# Fitting a nanobody to the strand and helices of a RelE/ParE toxin

A binder at this site has to satisfy an exposed strand backbone, cover a hydrophobic patch between helices, and accommodate the acidic and basic side chains around them. The target is a bacterial RelE/ParE family toxin from a type II toxin-antitoxin system.

Target sequence: MPSKKVGLHEAAFAEAQAAYDWYATRNPAAAAAFIDELDHAIEQIGMFPDTGPSHLSGTRRYVMRRFPFTVIYRERERTIEIVAVAHARRRPGYWKERLKH

Starting nanobody: EVQLVESGGGLVQAGGSLGLSCSASGLTFNPYEMGWYRQAPGKQREFVARISLFGRTNYADTVKGRFTISRDNAKNTVYLQMNSLKPEDTAVYYCSSPAGGDDDYWGQGTLVTVSS

The predicted pose of the binder on its target:
């Protein structure tokens, strides 16, 4: 089955990079595991975008298993946009401004 | 509009090396994957290598250990370092990025000729 192409909002990419950098300076094995799990999440989202639970403002979510992050995404016409890589301690919906075209 | 421009192709002797680059402009958001494909005369376009935003790579079996893909996200540029080149690597090499929409974007390609 065709999968949809996935892209990241620049703020979401910055969040993922910041998380990776934080782990990399403290526990390189955790940093590698974080990226592996994020890559897997993005692959699953691209293949099965409708399976993630509904979330705020018409988005869906993918909760990372071993890390306190949730990947927030929305389906666009022919692509999937990752809107946030949200740490569990962030305010719910803080990323809503990123949904504006 | 999204534009992809490949460069670095040329004529090289078997066993030699060549570096390709692909510059992307006009992107609306960060594509998760960018990659290289190639098409030899009379053959179908085939996968060579791809790289994610976070550096995860994947290679065709025929190029593993000889080719290295890398990416500079700040410049929206992807690179392919080709070492230990063989005549069967002769092809037009295309960069691909699914940025800005559903359709894959392809450059015009850059010709690599490996002579024996």
């Amino acid at each position: 089955m065709p999968s949809k192409k996935v892209g990241l909002h620049e703020a979401a990419f910055a969040e993922a990079q910041a998380a990776y950098d934080w782990y990399a300076t403290r526990n390189p094995a955790a940093a590698a595991a974080f990226i592996d799990e994020l890559d897997h999440a993005i692959e699953q989202i691209g293949m099965f975008p409708d399976t993630g639970p509904s979330h705020l403002s018409g988005t869906r979510r993918y909760v990372m298993r071993r890390f306190p992050f949730t990947v927030i995404y929305r389906e666009r016409e022919r692509t999937i946009e990752i809107v946030a890589v949200a740490h569990a301690r962030r305010r719910p919906g803080y990323w809503k401004e990123r949904l504006k075209h | 509009e999204v534009q992809l421009v490949e460069s670095g192709g040329g004529l090289v002797q078997a066993g030699g090396s060549l570096g390709l680059s692909c510059s992307a402009s006009g992107l609306t958001f960060n594509p998760y994957e960018m990659g290289w494909y190639r098409q030899a005369p009379g053959k179908q376009r085939e996968f060579v290598a791809r790289i994610s935003l976070f550096g995860r790579t994947n290679y065709a079996d025929t190029v593993k250990g000889r080719f290295t893909i890398s990416r500079d996200n700040a410049k929206n540029t992807v690179y392919l370092q080709m070492n230990s080149l063989k005549p069967e690597d002769t092809a037009v090499y295309y960069c691909s990025s699914p940025a800005g929409g559903d359709d894959d974007y392809w450059g015009q390609g850059t010709l690599v000729t490996v002579s024996s």

Numbering is sequential along each chain, without an antibody scheme. All structures and effects here are computed, and none is confirmed by experiment.

Initially, the nanobody's CDR1 loop pairs with the target's strand at Val6 and Leu8, CDR2 lies against its helices, and CDR3 reaches its Lys5 and Arg78. Each variant is built on and compared with the baseline, the best design so far.

## 1. Y32Q and D102Y

With Y32Q and D102Y, the nanobody is predicted to bind worse, so the baseline stands. Binder Tyr32 pairs backbones with target Val6, lies against Val6, Leu8 and Ile42, and hydrogen-bonds to Asp39. Binder Asp102 forms a salt bridge with target Arg78. The variant cannot be placed reliably, and losing either the ring or the charge could be responsible.

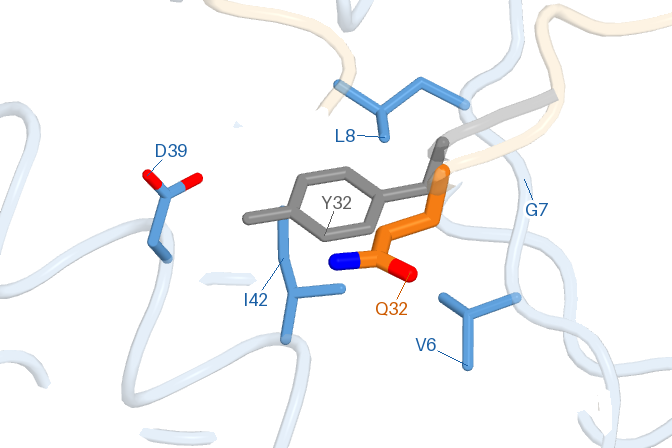
Y32Q is shown with the old side chain gray, the new one orange, and target residues including Val6, Leu8, Asp39 and Ile42 blue. Throughout, dashed lines are the polar contacts of just the one model drawn; the discussion ignores those that don't recur across predictions.

## 2. F29N and A99G

The predicted effect of F29N with A99G is positive, and both enter the baseline. Binder Phe29 rests on target Gly7, whereas Asn29 also reaches Leu8 and Glu81, a partly polar surface that plausibly suits an amide. Binder Gly99 grazes target Ser3 and Lys5, where alanine has no consistent contact. Their contributions cannot be separated.

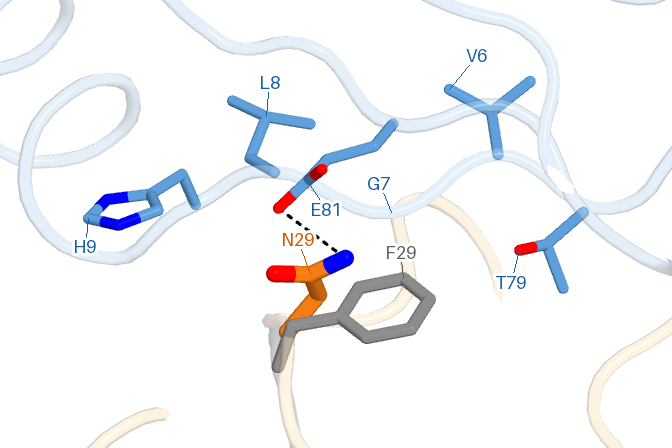
F29N appears beside target Gly7, Leu8 and Glu81.

## 3. F54M and D103Y

F54M and D103Y have a negative predicted effect and are dropped. Binder Phe54 sits among target Leu8, Phe13, Ala16, Ile35 and Leu38, while binder Asp103 leans on target Arg78. Flexible methionine may fill that hydrophobic hollow less well than a ring, but no dependable arrangement emerges to show this.

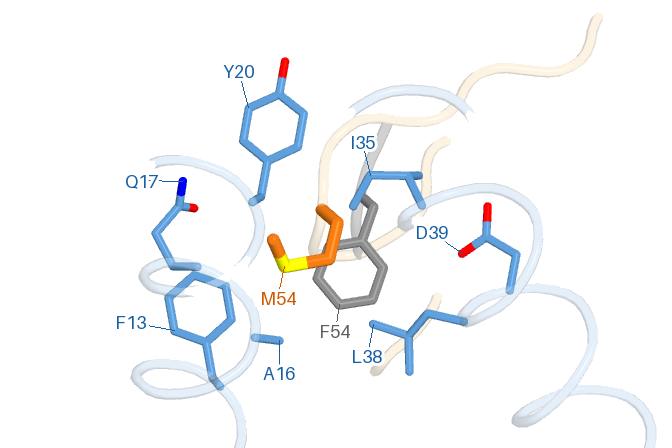
F54M is drawn with target Phe13, Ala16, Ile35 and Leu38.

## 4. N30L

N30L alone is predicted to bind far better and becomes the baseline. Binder residue 30 keeps its backbone pairing with target Leu8, trading an additional hydrogen bond there for packing against Phe13. Nearby, binder Thr28 and Asn29 gain hydrogen bonds to target His101, and binder Tyr32 gains contact with target Leu8. Leucine probably helps by covering the aromatic ring and settling CDR1 along the strand.

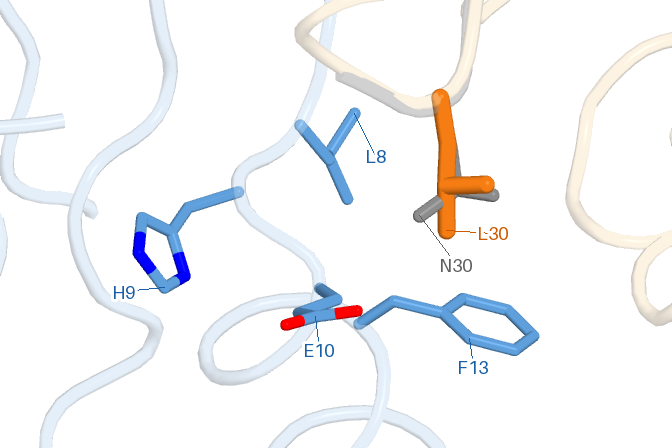
N30L is shown near target Leu8, Glu10 and Phe13.

## 5. P98S and Y105S

For P98S with Y105S, the predicted effect is positive, and both carry forward. Target Lys5 switches partners: it loses binder Tyr105 but meets Ser98, where proline makes no lasting contact. Binder Asp103 also gains packing against target Arg78. Removing a rigid proline and a bulky ring may let CDR3 seat more comfortably.

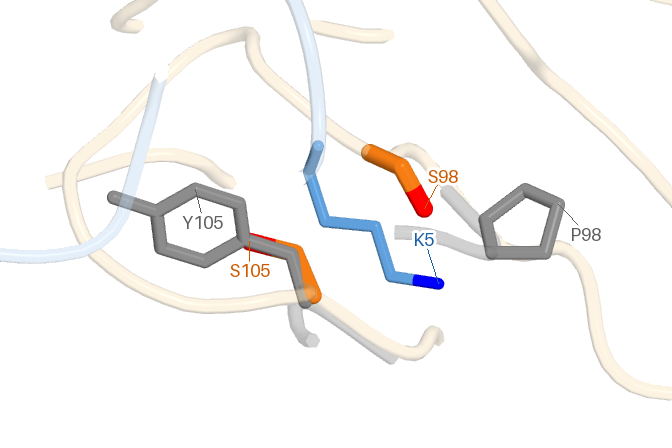
P98S and Y105S appear with target Lys5, the old binder superimposed on the new pose.

## 6. L53N and R56K

The L53N, R56K variant is predicted to bind worse and is set aside. Binder Asn53 retains leucine's contact with target Phe13 but loses Leu8, and binder Phe54 loses target Ile42. Binder Lys56 reproduces arginine's packing on target Asp39 and salt bridge to Glu43. That makes the amide on hydrophobic surface the likelier cause.

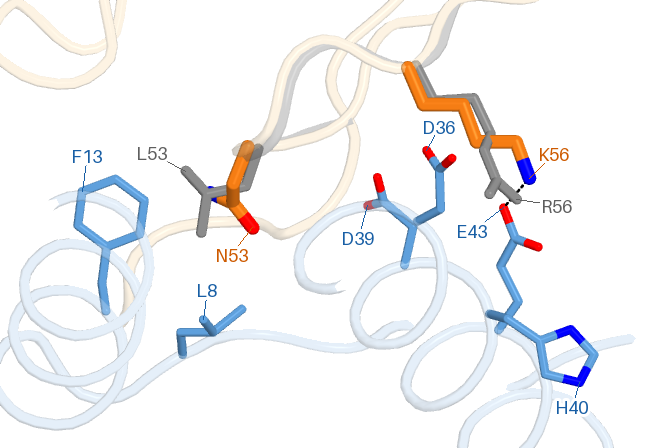
L53N and R56K are drawn with target Leu8, Phe13, Asp39 and Glu43.

## 7. R56Y and G101T

Combining R56Y with G101T gives a negative predicted effect, leaving the baseline unchanged. Binder Tyr56 lies along target Ile35, Asp36 and Asp39 and hydrogen-bonds to Asp36, but forfeits arginine's salt bridge to Glu43. Binder Thr101 loses glycine's faint contact with target Thr79. The cost could come from ring bulk, lost charge or a stiffer CDR3.

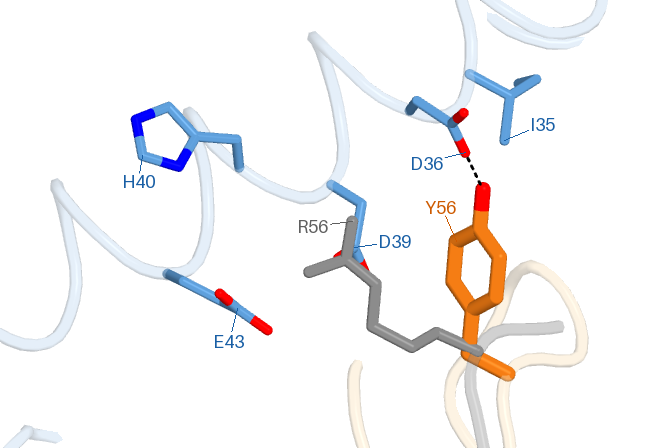
R56Y is shown beside target Ile35, Asp36, Asp39 and Glu43.

## 8. Y32S and F54R

With Y32S and F54R, the nanobody is predicted to bind far worse, and neither is kept. Together, binder Tyr32 and Phe54 cover target surface from Val6 and Leu8 across to Phe13, Ile35 and Ile42. The variant finds no convincing position, presumably because serine leaves a gap while arginine brings charge into a hydrophobic hollow.

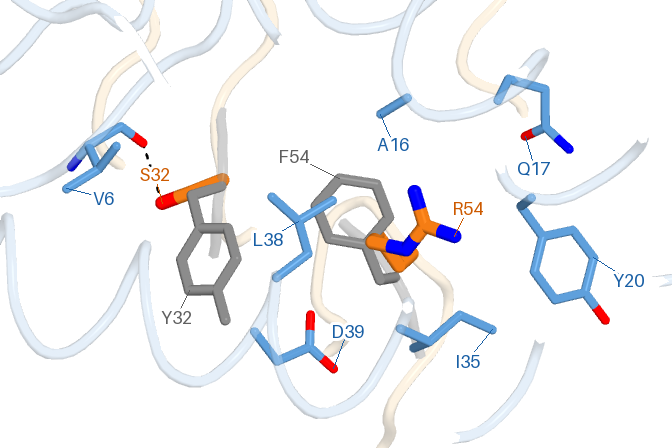
Y32S and F54R appear with target Val6, Ala16, Ile35, Leu38 and Asp39.

## 9. S52T and R56N

The predicted effect of S52T with R56N is about neutral, so the baseline stays. Binder Thr52 preserves serine's hydrogen bond to target Asp39. Binder Asn56 only brushes that aspartate and loses the salt bridge to target Glu43. Either the bridge contributes little, as is common for exposed ion pairs, or threonine compensates.

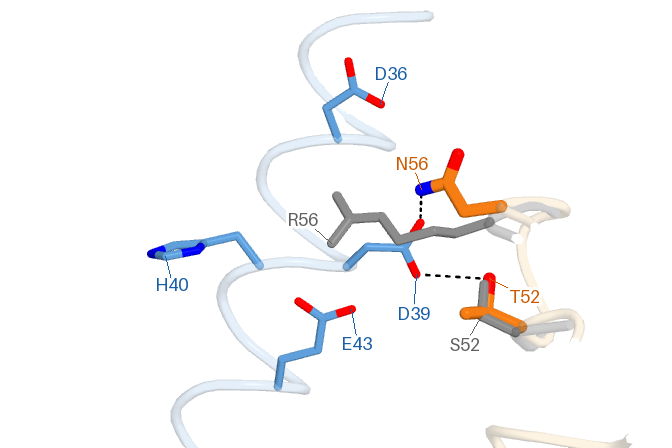
S52T and R56N are drawn near target Asp36, Asp39 and Glu43.

## 10. N29H and S98V

N29H and S98V yield a variant predicted to bind worse, which is discarded. Binder His29 adds contact with target His9 but lacks asparagine's hydrogen bonds to Glu81 and His101; binder Thr28 also releases target His101. Binder Val98 meets target Lys5 as serine does, so the disrupted polar network is the more plausible explanation.

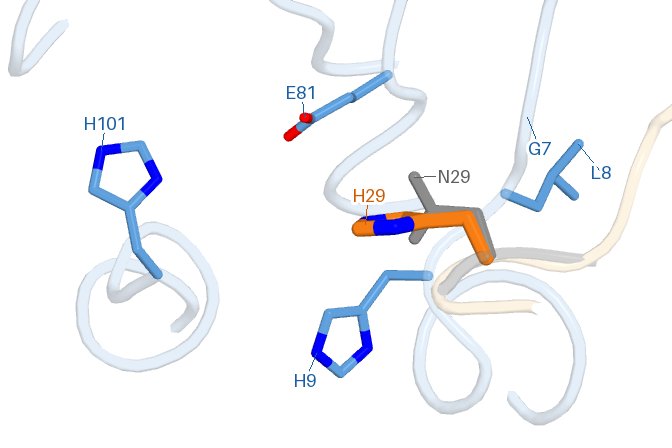
N29H is shown with target His9, Glu81 and His101.

## 11. N29L and Y32N

The predicted effect of N29L with Y32N is negative, and the baseline holds. Binder Leu29 keeps asparagine's packing but loses its hydrogen bonds to target Glu81 and His101, and binder Thr28 loses its bond too. Binder Asn32 still pairs with and touches target Val6, yet lacks tyrosine's reach to Leu8, Asp39, Ile42 and Glu43. Either loss could matter.

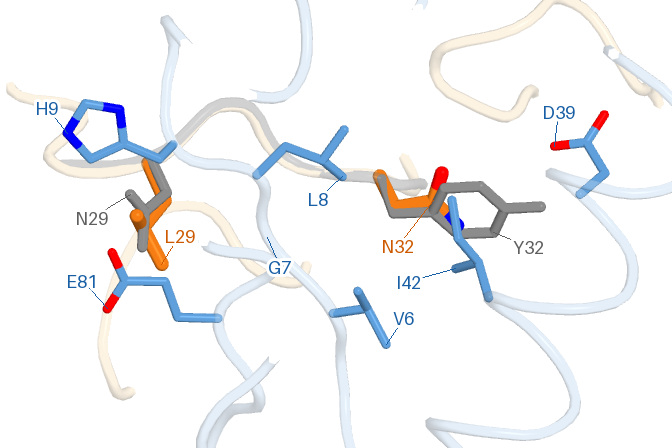
N29L and Y32N appear with target Val6, Leu8, Asp39, Ile42 and Glu81.

## 12. L53I and D102E

With L53I and D102E, the design is predicted to bind better, and both join the baseline. Binder Ile53 keeps leucine's contacts with target Leu8 and Phe13. Binder Asp102 only skims target Arg78 and Thr79, whereas Glu102 hydrogen-bonds to the backbone of Glu77, Arg78 and Thr79, and to the Thr79 side chain. The extra reach may outweigh the nearby negative charge of target Glu77 and binder Asp103's lost packing on target Arg78, though isoleucine could also contribute.

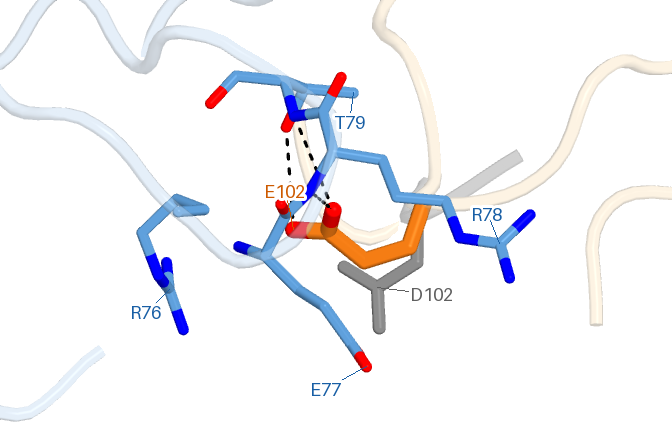
D102E is drawn beside target Arg76, Glu77, Arg78 and Thr79.

## 13. P31D and R56G

P31D with R56G has a strongly negative predicted effect, and both are dropped. Binder Pro31 lightly touches target Val6, while binder Arg56 engages target Asp36, Asp39 and Glu43. Without a trustworthy placement, the cause is uncertain. Both loops may loosen, and the added net negative charge may suit the acidic helix poorly.

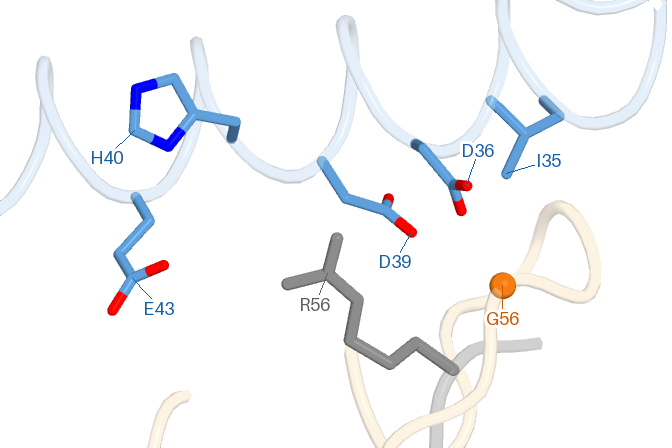
R56G is shown with target Asp36, Asp39 and Glu43.

## 14. S98W and G99Q

The S98W, G99Q variant is predicted to bind far worse and is not retained. Binder Trp98 loses serine's contact with target Lys5, and binder Gln99, like glycine, makes only glancing contacts. Although binder Arg56 gains a salt bridge to target Asp36, CDR1 lets go of target His101, and framework Asn73 leaves target Phe13. Bulk here seems to disturb the wider interface.

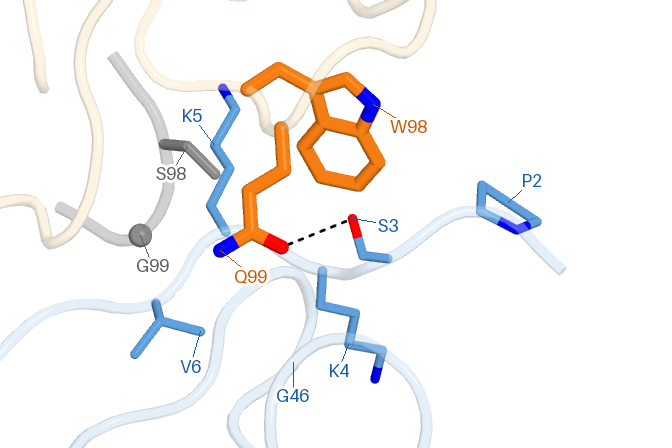
S98W and G99Q appear near target Ser3, Lys4, Lys5 and Val6, the old binder superimposed on the new pose.

## 15. L30W and Y32K

For L30W with Y32K, the predicted effect is strongly negative, so the baseline remains. Binder Leu30 and Tyr32 both pair with the target strand while reaching its helices, at Phe13 and Ile42 respectively. No reliable complex emerges. Tryptophan may be too large, and lysine may replace tyrosine's flat ring poorly despite the acids nearby.

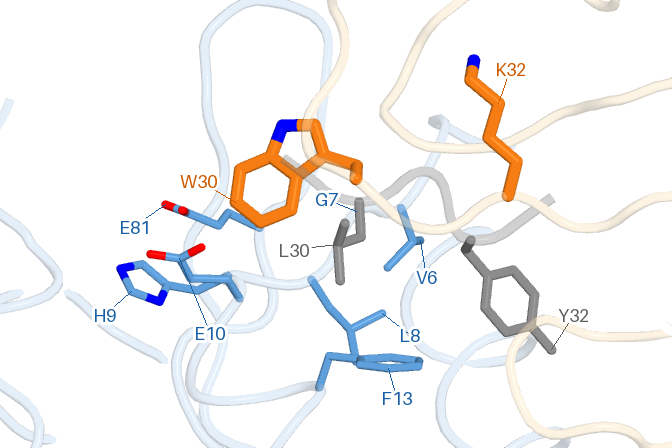
L30W and Y32K are drawn with target Val6, Leu8, Glu10 and Phe13.

## 16. P31L and E102R

With P31L and E102R, the nanobody is predicted to bind far worse, and neither change stays. The binder shifts: its Leu31 pairs with target Leu8 and touches Phe13, where proline only grazes Val6. Binder Arg102 abandons the target's Glu77–Thr79 loop and merely brushes Ser3. Binder Thr28, Asn73 and Ser98 lose contacts, though Arg56 gains a salt bridge to target Asp36. Both altered strand register and charge reversal may contribute.

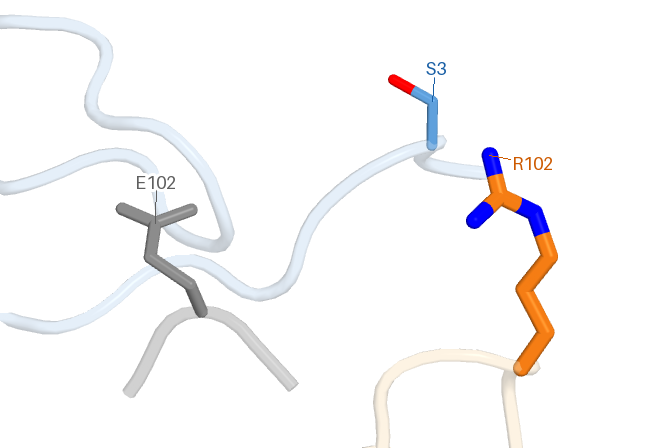
E102R is shown with target Ser3, the old binder superimposed on the new pose.

## What this target wants from a binder

The best design is variant 12, carrying F29N, N30L, L53I, P98S, A99G, D102E and Y105S. It is predicted to bind far better than the start, with a confidently modelled interface.

Final nanobody: EVQLVESGGGLVQAGGSLGLSCSASGLTNLPYEMGWYRQAPGKQREFVARISIFGRTNYADTVKGRFTISRDNAKNTVYLQMNSLKPEDTAVYYCSSSGGGEDDSWGQGTLVTVSS

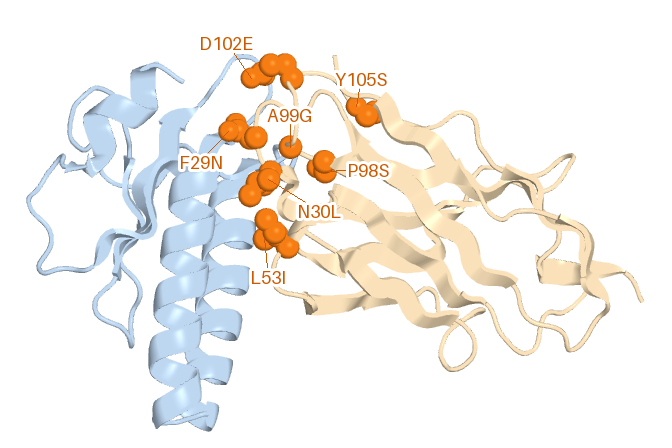
The final complex shows the target in pale blue and the binder in pale orange, with side chains that differ from the start as orange spheres.

The predictions favor backbone pairing from binder positions 30 and 32 to target Leu8 and Val6, surrounded by hydrophobic packing. Binder Leu30, the only change tested alone, covers target Phe13 alongside an aliphatic residue at 53. The binder's Tyr32 and Phe54 rings cover much of the remaining hydrophobic surface.

Around this core, they favor polar groups of suitable length: binder Asn29 for target Glu81 and His101, a hydroxyl at binder 52 for target Asp39, and binder Glu102 for the target's Glu77–Thr79 backbone. Binder Asp103 and Asp104 complement target Arg78 and Lys5. Binder Arg56 suits the acidic helix, although its salt bridge to target Glu43 may be dispensable.

They disfavor variants that remove either core ring, make binder 53 polar, break the hydrogen bonds at 29, enlarge the small residues at 98 and 99, replace Pro31 or reverse the charge at 102. Each of these cautions is inferred from paired changes.